The target is a putative PIN family toxin component of a toxin-antitoxin system, from unclassified Candidatus Aminicenantes.

Target sequence: MRILLDTNVIFSAFAARGLAQAVFELCLENHTIVISEPILFELSTHLRKKLKMPDEKAGLIIDYLKESCFLGQEAPVKIGACRDKEDLHILGLAEKMQADFIVTGDRDLLVLKKYRQTSIVTPREFWEKEKKRRSRL

Starting minibinder: HKSDEELRKELYELAREMFFEEGRLFFKENGLYLENAEKKIEKLFEKFVRFHGERLLKVYKEAVKGGEGAVEKFKEMLKKLINAFLLMQHLASR

Predicted structure:
Amino acid sequence: MRILLDTNVIFSAFAARGLAQAVFELCLENHTIVISEPILFELSTHLRKKLKMPDEKAGLIIDYLKESCFLGQEAPVKIGACRDKEDLHILGLAEKMQADFIVTGDRDLLVLKKYRQTSIVTPREFWEKEKKRRSRL
Amino acid sequence: HKSDEELRKELYELAREMFFEEGRLFFKENGLYLENAEKKIEKLFEKFVRFHGERLLKVYKEAVKGGEGAVEKFKEMLKKLINAFLLMQHLASR
């Protein structure tokens, strides 16, 4: 499957041990992670500002994601497709790359439940769906 | 005229050697001299293979077709990937 992890989910995966890290690693092993330059730029900013990460180490993380994920370019999305204009690029990327899921904690995205063919879920919801799916194999 | 099986074995041996070399340096540089360091590096290598092994094999097969210059570029990319993976695992373990 193609899984779009939003910037904050990826950031959480690197910031601490927990659910986001488990979801990120599950996706690395079993799925394709979809990313974009806007996501990488926001992530780089968060790593440097919130974690006080040196530029060289932040750069290693960004390069790792470019090598390990599927880098795409978002399609244009009409203004008003979601409440927060800053989230439009997430919807545009999901549409362009035919993502199966957007995994996010953002309430403005979650309220949509679905965008085109893409389901919008929390990290917990995604984890539980994958756990159930894998138990049937 | 190497088979997929031969190329997979070559890549595994190359990646293991590079991973342990970089892993020992990473542990030393981060003050992580533990008596079980080699066992930890081995478990990290097993995880690295699960995450990246099939993609690396595809890229390695193309690099071999491209000659020694392409293989050298592949090794440079592999070293960067290993170091980024080690950093990722270190951050996630905090």

Nothing here is measured in a laboratory; every structure and every effect on binding is a computed prediction.

## Trial 1: Position 88

Q: The binder's Met88 rests against the target's Phe14, Phe24 and Tyr64. True or false: isoleucine in place of Met88 would boost predicted affinity.

A: True, predicted affinity rises sharply, and the edit is kept. Ile88 trades target Phe24 for Ile61, and binder Phe85 now meets target Tyr64. The branched side chain probably fits this hydrophobic patch more snugly.

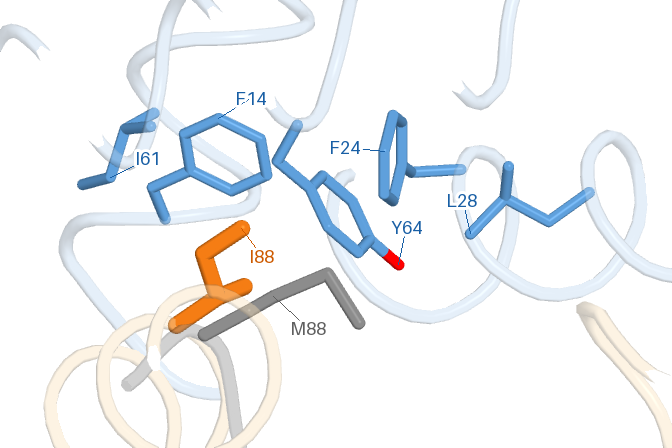
Isoleucine (orange) in place of Met88 (gray), with target Phe14, Phe24, Ile61 and Tyr64 in blue. Dashes in these pictures mark polar contacts in a single prediction; the discussion ignores those that don't recur across predictions.

## Trial 2: Positions 51 and 92

Q: Binder Phe51 touches target Glu25, Leu28 and Glu29; binder Ala92 touches Gln21 and shares a backbone hydrogen bond with Arg17. Would leucine in place of Phe51 and glutamine in place of Ala92 be a gain or a loss?

A: A predicted gain, and both carry forward. Leu51 lets go of target Glu29, while Gln92 hydrogen-bonds to the target's Ala13 backbone and lies against Phe14 and Ala16. Glutamine's reach may help, though either edit could be responsible.

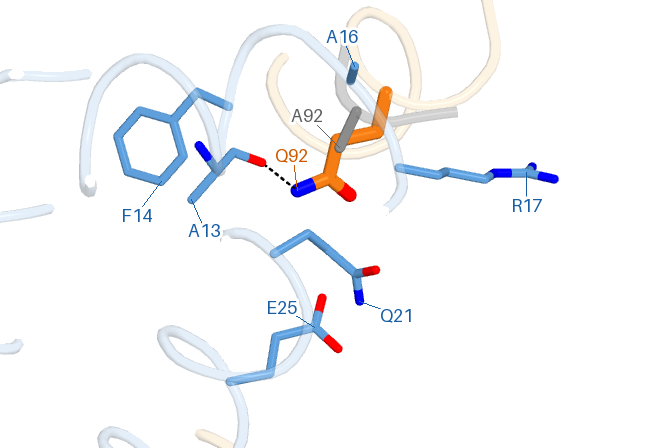
Glutamine in place of Ala92, near target Ala13, Phe14 and Ala16.

## Trial 3: Positions 85 and 92

Q: Binder Phe85 touches target Tyr64, and binder Gln92 meets Ala13, Phe14 and Ala16. Suppose we put isoleucine in place of Phe85 and asparagine in place of Gln92. Would that be an upgrade?

A: No, a predicted downgrade. Ile85 still touches Tyr64. Asn92 hydrogen-bonds to the target backbone but loses glutamine's packing, which may contribute.

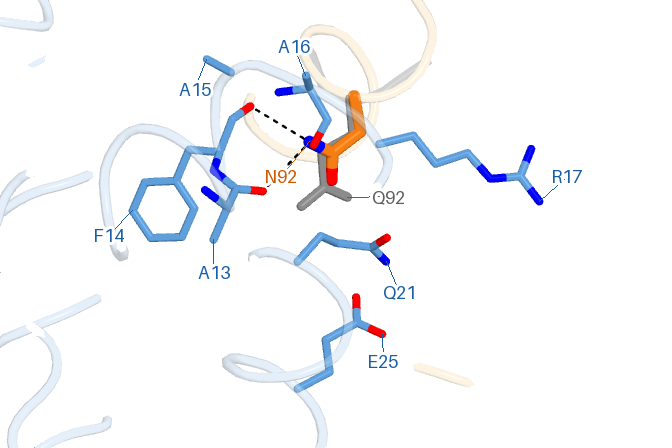
Asparagine in place of Gln92, near target Ala13, Phe14 and Ala16.

## Trial 4: Position 52

Q: Binder His52 leans on target Tyr64 and hydrogen-bonds to it. Say whether phenylalanine in place of His52 hurts or helps.

A: It hurts modelled binding. Phe52 contacts target Leu28 and Tyr64, but its nonpolar ring cannot supply the hydrogen bond, a likely cost.

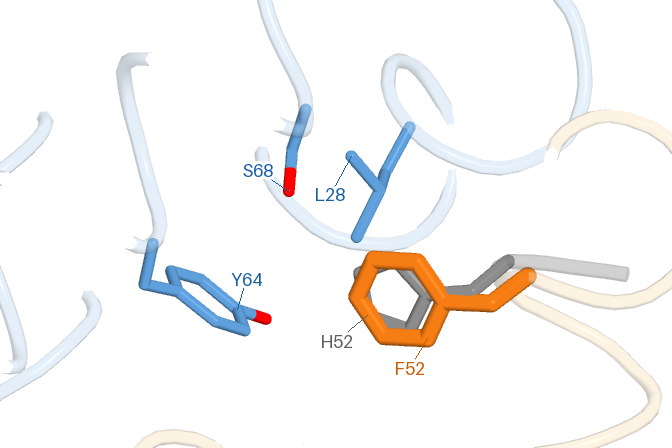
Phenylalanine in place of His52, beside target Leu28 and Tyr64.

## Trial 5: Positions 55 and 88

Q: Binder Arg55 hydrogen-bonds to the target's Ser68 backbone, and binder Ile88 touches Phe14, Ile61 and Tyr64. Is glutamine in place of Arg55, with methionine in place of Ile88, bad news?

A: Yes, predicted binding suffers badly. Gln55 bonds to the target's Glu67 backbone instead, and Met88 misses Ile61. Undoing the first trial's gain probably explains much of the drop.

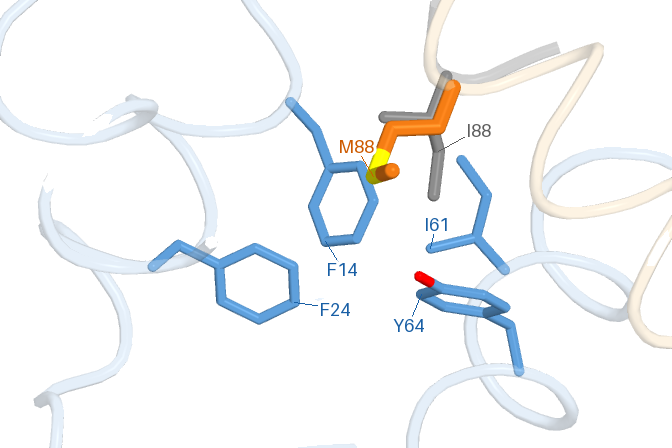
Methionine in place of Ile88, near target Phe14, Ile61 and Tyr64.

## Trial 6: Positions 81 and 84

Q: Binder Leu81 contacts target Tyr64 and Glu67; binder Ala84 sits against Leu60 and Tyr64. True or false: valine in place of Leu81 and lysine in place of Ala84 would boost affinity.

A: False; computed affinity falls steeply. Val81 only grazes target Glu67, while Lys84 forms a salt bridge with it and touches Leu60 and Asp63. Both positions lose Tyr64, which the new charge pair apparently cannot offset.

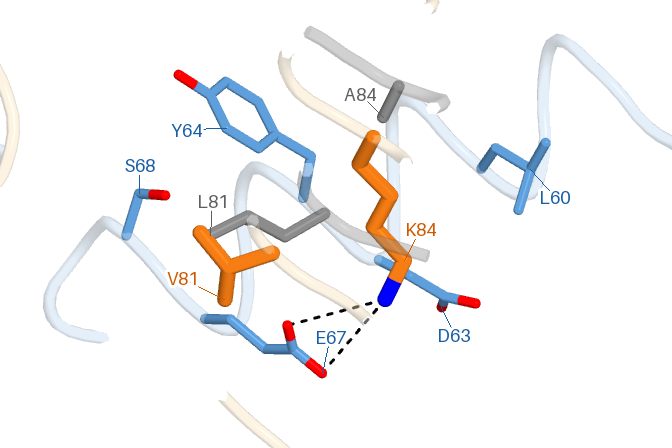
Valine in place of Leu81 and lysine in place of Ala84, near target Tyr64 and Glu67.

## Trial 7: Position 88

Q: Binder Ile88 nestles among target Phe14, Ile61 and Tyr64. Would tyrosine in place of Ile88 be a gain or a loss?

A: A predicted loss. Tyr88 reaches target Phe24 and hydrogen-bonds to Glu25 but, like methionine, misses Ile61. Shape seems to matter more than reach.

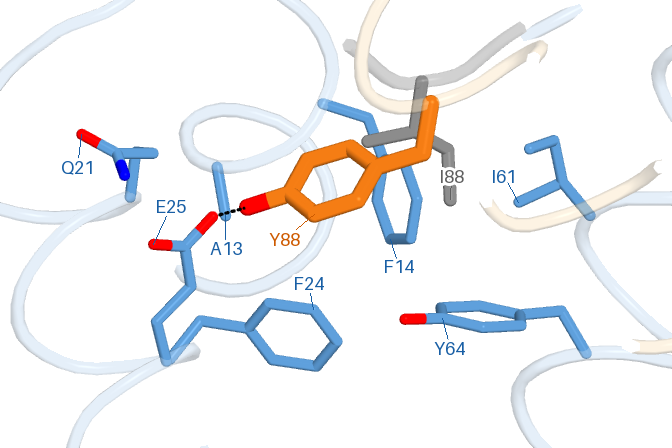
Tyrosine in place of Ile88, near target Phe14, Phe24, Glu25 and Ile61.

## Trial 8: Positions 47 and 87

Q: Binder Lys47 forms a salt bridge with target Glu25; binder Leu87 touches Lys57 and Ile61. Suppose we put methionine in place of both Lys47 and Leu87. Would that be an upgrade?

A: No, a computed downgrade. Met87 adds contact with target Met53 and Leu60, but uncharged Met47 hardly reaches Glu25. The lost salt bridge may outweigh the extra packing.

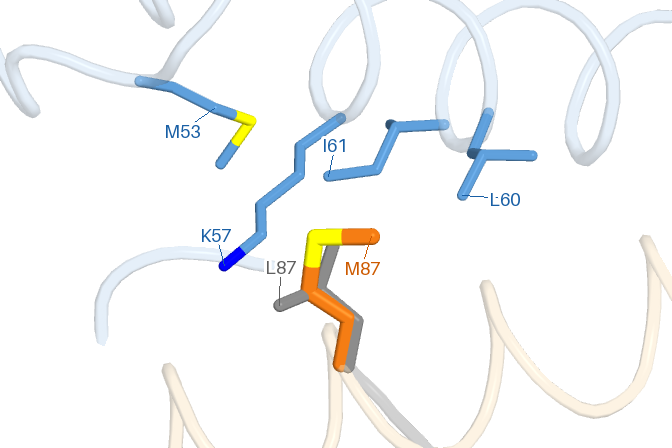
Methionine in place of Leu87, near target Met53, Lys57, Leu60 and Ile61.

## Trial 9: Position 34

Q: Binder Leu34 lies in a loop without lasting target contact. Say whether aspartate in place of Leu34 hurts or helps.

A: Neither; predicted binding stays about level, and the edit is set aside. Asp34 does not engage the target either, which is presumably why.

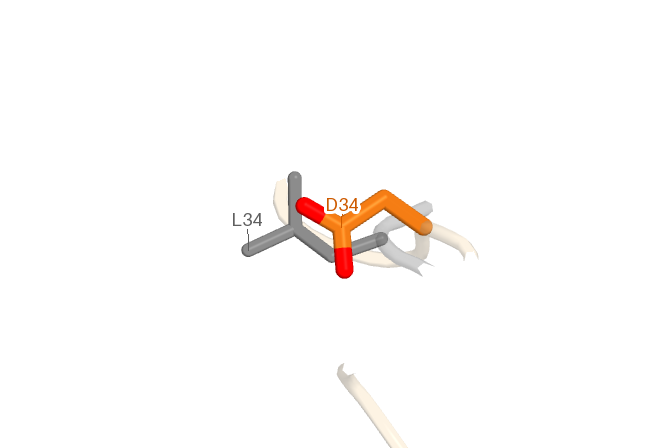
Aspartate in place of Leu34, with no target residue nearby.

## Trial 10: Positions 50 and 52

Q: Binder Arg50 forms a salt bridge with target Glu29, and binder His52 hydrogen-bonds to Tyr64. Is tyrosine in place of Arg50, with glutamate in place of His52, bad news?

A: Yes, modelled binding suffers greatly. Tyr50 touches Glu29 without pairing charges, and Glu52 hydrogen-bonds to target Tyr64 and Ser68. Removing positive charge while adding negative probably suits this acidic surface poorly.

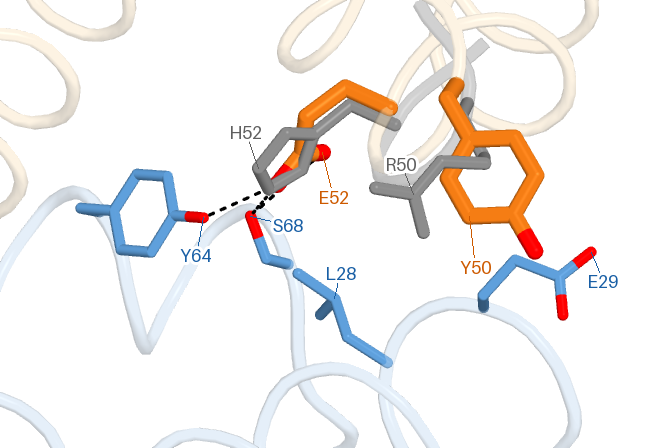
Tyrosine in place of Arg50 and glutamate in place of His52, near target Glu29 and Tyr64.

## Trial 11: Positions 88 and 93

Q: Binder Ile88 contacts target Phe14, Ile61 and Tyr64, while binder Ser93 just brushes Arg17. True or false: valine in place of Ile88 and tryptophan in place of Ser93 would boost affinity.

A: False; predicted affinity drops sharply. Trp93 still only brushes Arg17, and Val88 keeps just Phe14, suggesting valine is too short to span the patch.

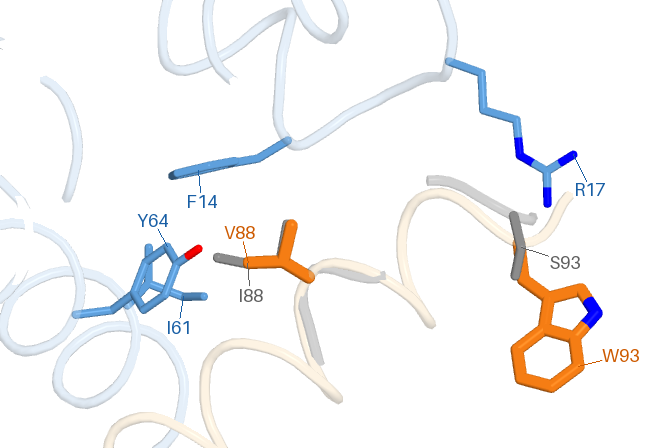
Valine in place of Ile88 and tryptophan in place of Ser93, near target Phe14 and Arg17.

## Trial 12: Positions 84 and 85

Q: Binder Ala84 and Phe85 both touch target Tyr64, with Ala84 also meeting Leu60. Would leucine in place of each be a gain or a loss?

A: A large predicted loss. Leu84 adds target Asp63, Leu85 nearly leaves Tyr64, and binder Arg94 ends up near the target's similarly charged Lys57. Extra bulk at 84 may shift the helix, and losing the ring at 85 may also cost.

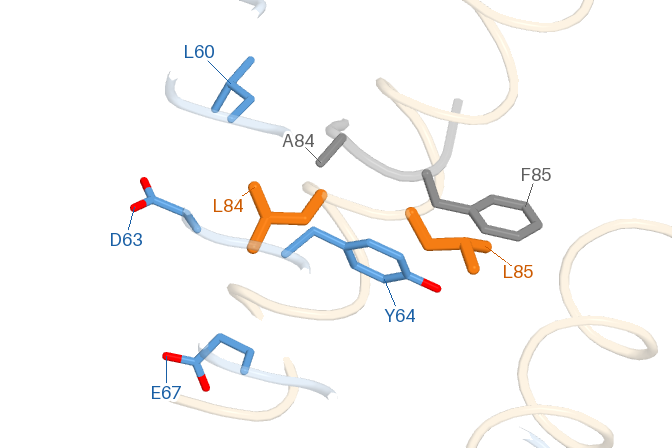
Leucine in place of Ala84 and Phe85, near target Leu60, Asp63 and Tyr64.

## Trial 13: Positions 34 and 81

Q: Binder Leu34 has no stable target partner, and binder Leu81 touches target Tyr64 and Glu67. Suppose we put aspartate in place of Leu34 and phenylalanine in place of Leu81. Would that be an upgrade?

A: Yes, a predicted upgrade, and both edits join the best design so far. Phe81 keeps the same partners, and binder Leu87 gains target Met53. Asp34 remains unengaged and is neutral alone, so the credit likely belongs to phenylalanine, whose ring may cover Tyr64 better.

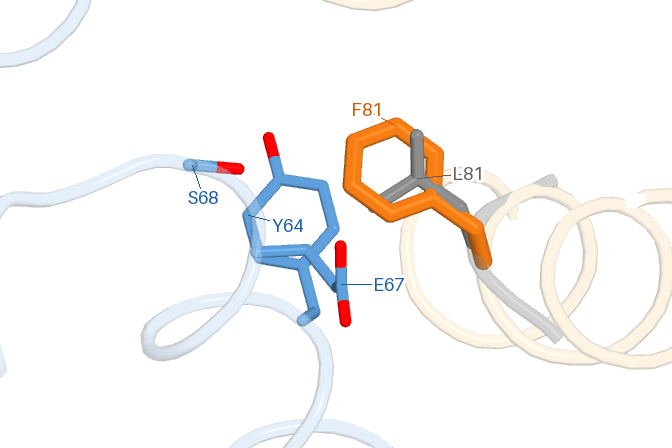
Phenylalanine in place of Leu81, beside target Tyr64 and Glu67.

## Trial 14: Position 91

Q: Binder Leu91 skims the target's Phe14, Ala15, Leu51, Met53 and Ile61. Say whether isoleucine in place of Leu91 hurts or helps.

A: Neither; computed binding hardly moves, so leucine stays. Ile91 settles against target Ala15, apparently an even trade between similar side chains.

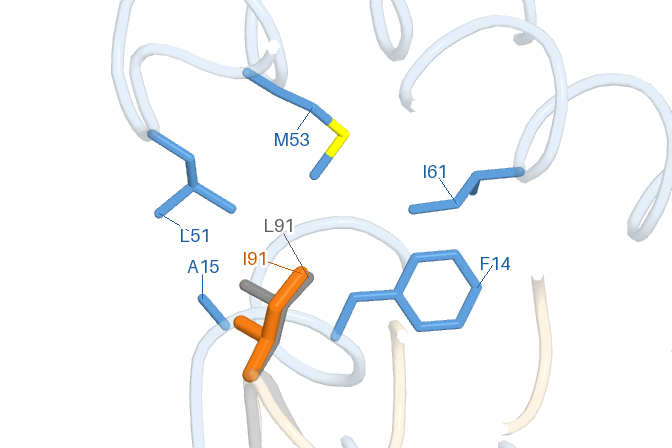
Isoleucine in place of Leu91, near target Phe14, Ala15 and Met53.

## Trial 15: Positions 88 and 91

Q: Binder Ile88 spans target Phe14, Ile61 and Tyr64, with binder Leu91 skimming the patch's edge. Is alanine in place of Ile88, with phenylalanine in place of Leu91, bad news?

A: Yes, predicted binding suffers heavily. Phe91 rests on target Met53, but Ala88 retains only Phe14. As with valine, the patch is probably left underfilled.

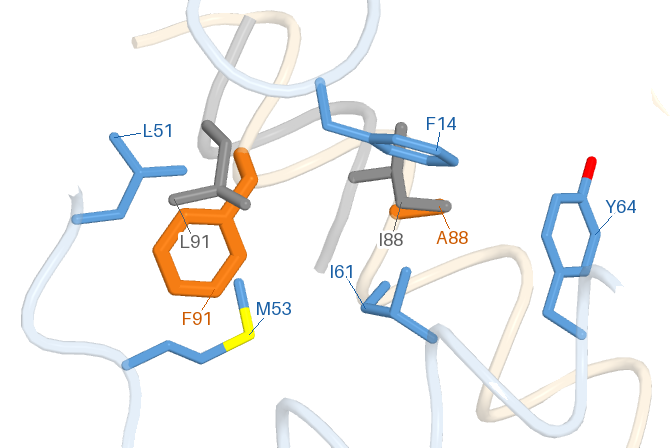
Alanine in place of Ile88 and phenylalanine in place of Leu91, near target Phe14 and Met53.

## Trial 16: Positions 52 and 81

Q: Binder His52 touches target Leu28 and hydrogen-bonds to Tyr64; binder Phe81 contacts Tyr64 and Glu67. True or false: tyrosine in place of His52 and isoleucine in place of Phe81 would boost affinity.

A: False; modelled affinity falls steeply. Both positions keep their partners, though binder Gln92 loses its backbone hydrogen bond with target Arg17. The contacts do not readily explain so large a drop.

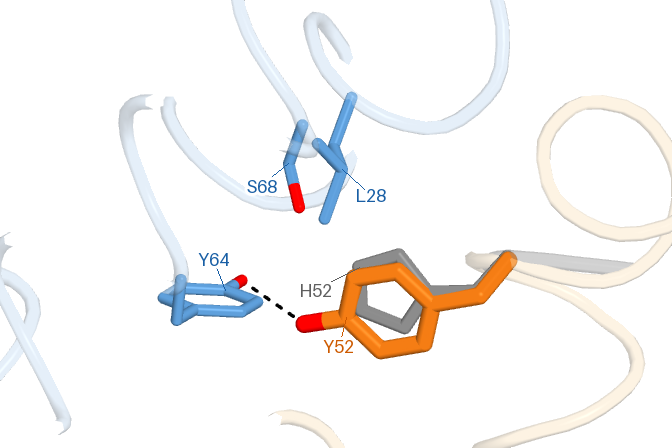
Tyrosine in place of His52, beside target Leu28 and Tyr64.

## What this target wants

The best design overall comes from trial 13. It carries Asp34, Leu51, Phe81, Ile88 and Gln92, and is predicted to bind far better than the start, with a confidently modelled interface.

Final design: HKSDEELRKELYELAREMFFEEGRLFFKENGLYDENAEKKIEKLFEKFVRLHGERLLKVYKEAVKGGEGAVEKFKEMLKKFINAFLLIQHLQSR

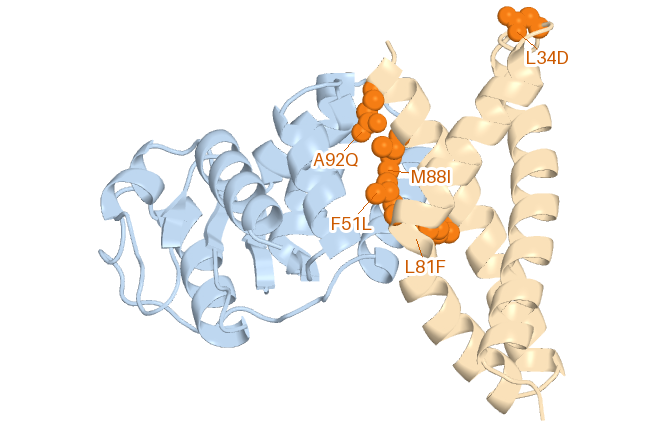
The final complex, with the target pale blue, the binder pale orange and the changed side chains as orange spheres.

The predictions favor a close hydrophobic fit around the target's Phe14, Ile61 and Tyr64. On the binder, that means isoleucine at 88, the only residue tried there that reaches Ile61, and phenylalanine at 81. Histidine at 52 adds a hydrogen bond to Tyr64.

Less certainly, since the evidence comes from paired edits, they favor small alanine at 84, aromatic phenylalanine at 85, leucine at 51 together with glutamine at 92, and positive side chains at 47 and 50 facing target Glu25 and Glu29.

They argue against shrinking or enlarging residue 88, crowding 84, putting valine or isoleucine at 81, replacing His52, or giving up the salt bridges to Glu25 and Glu29.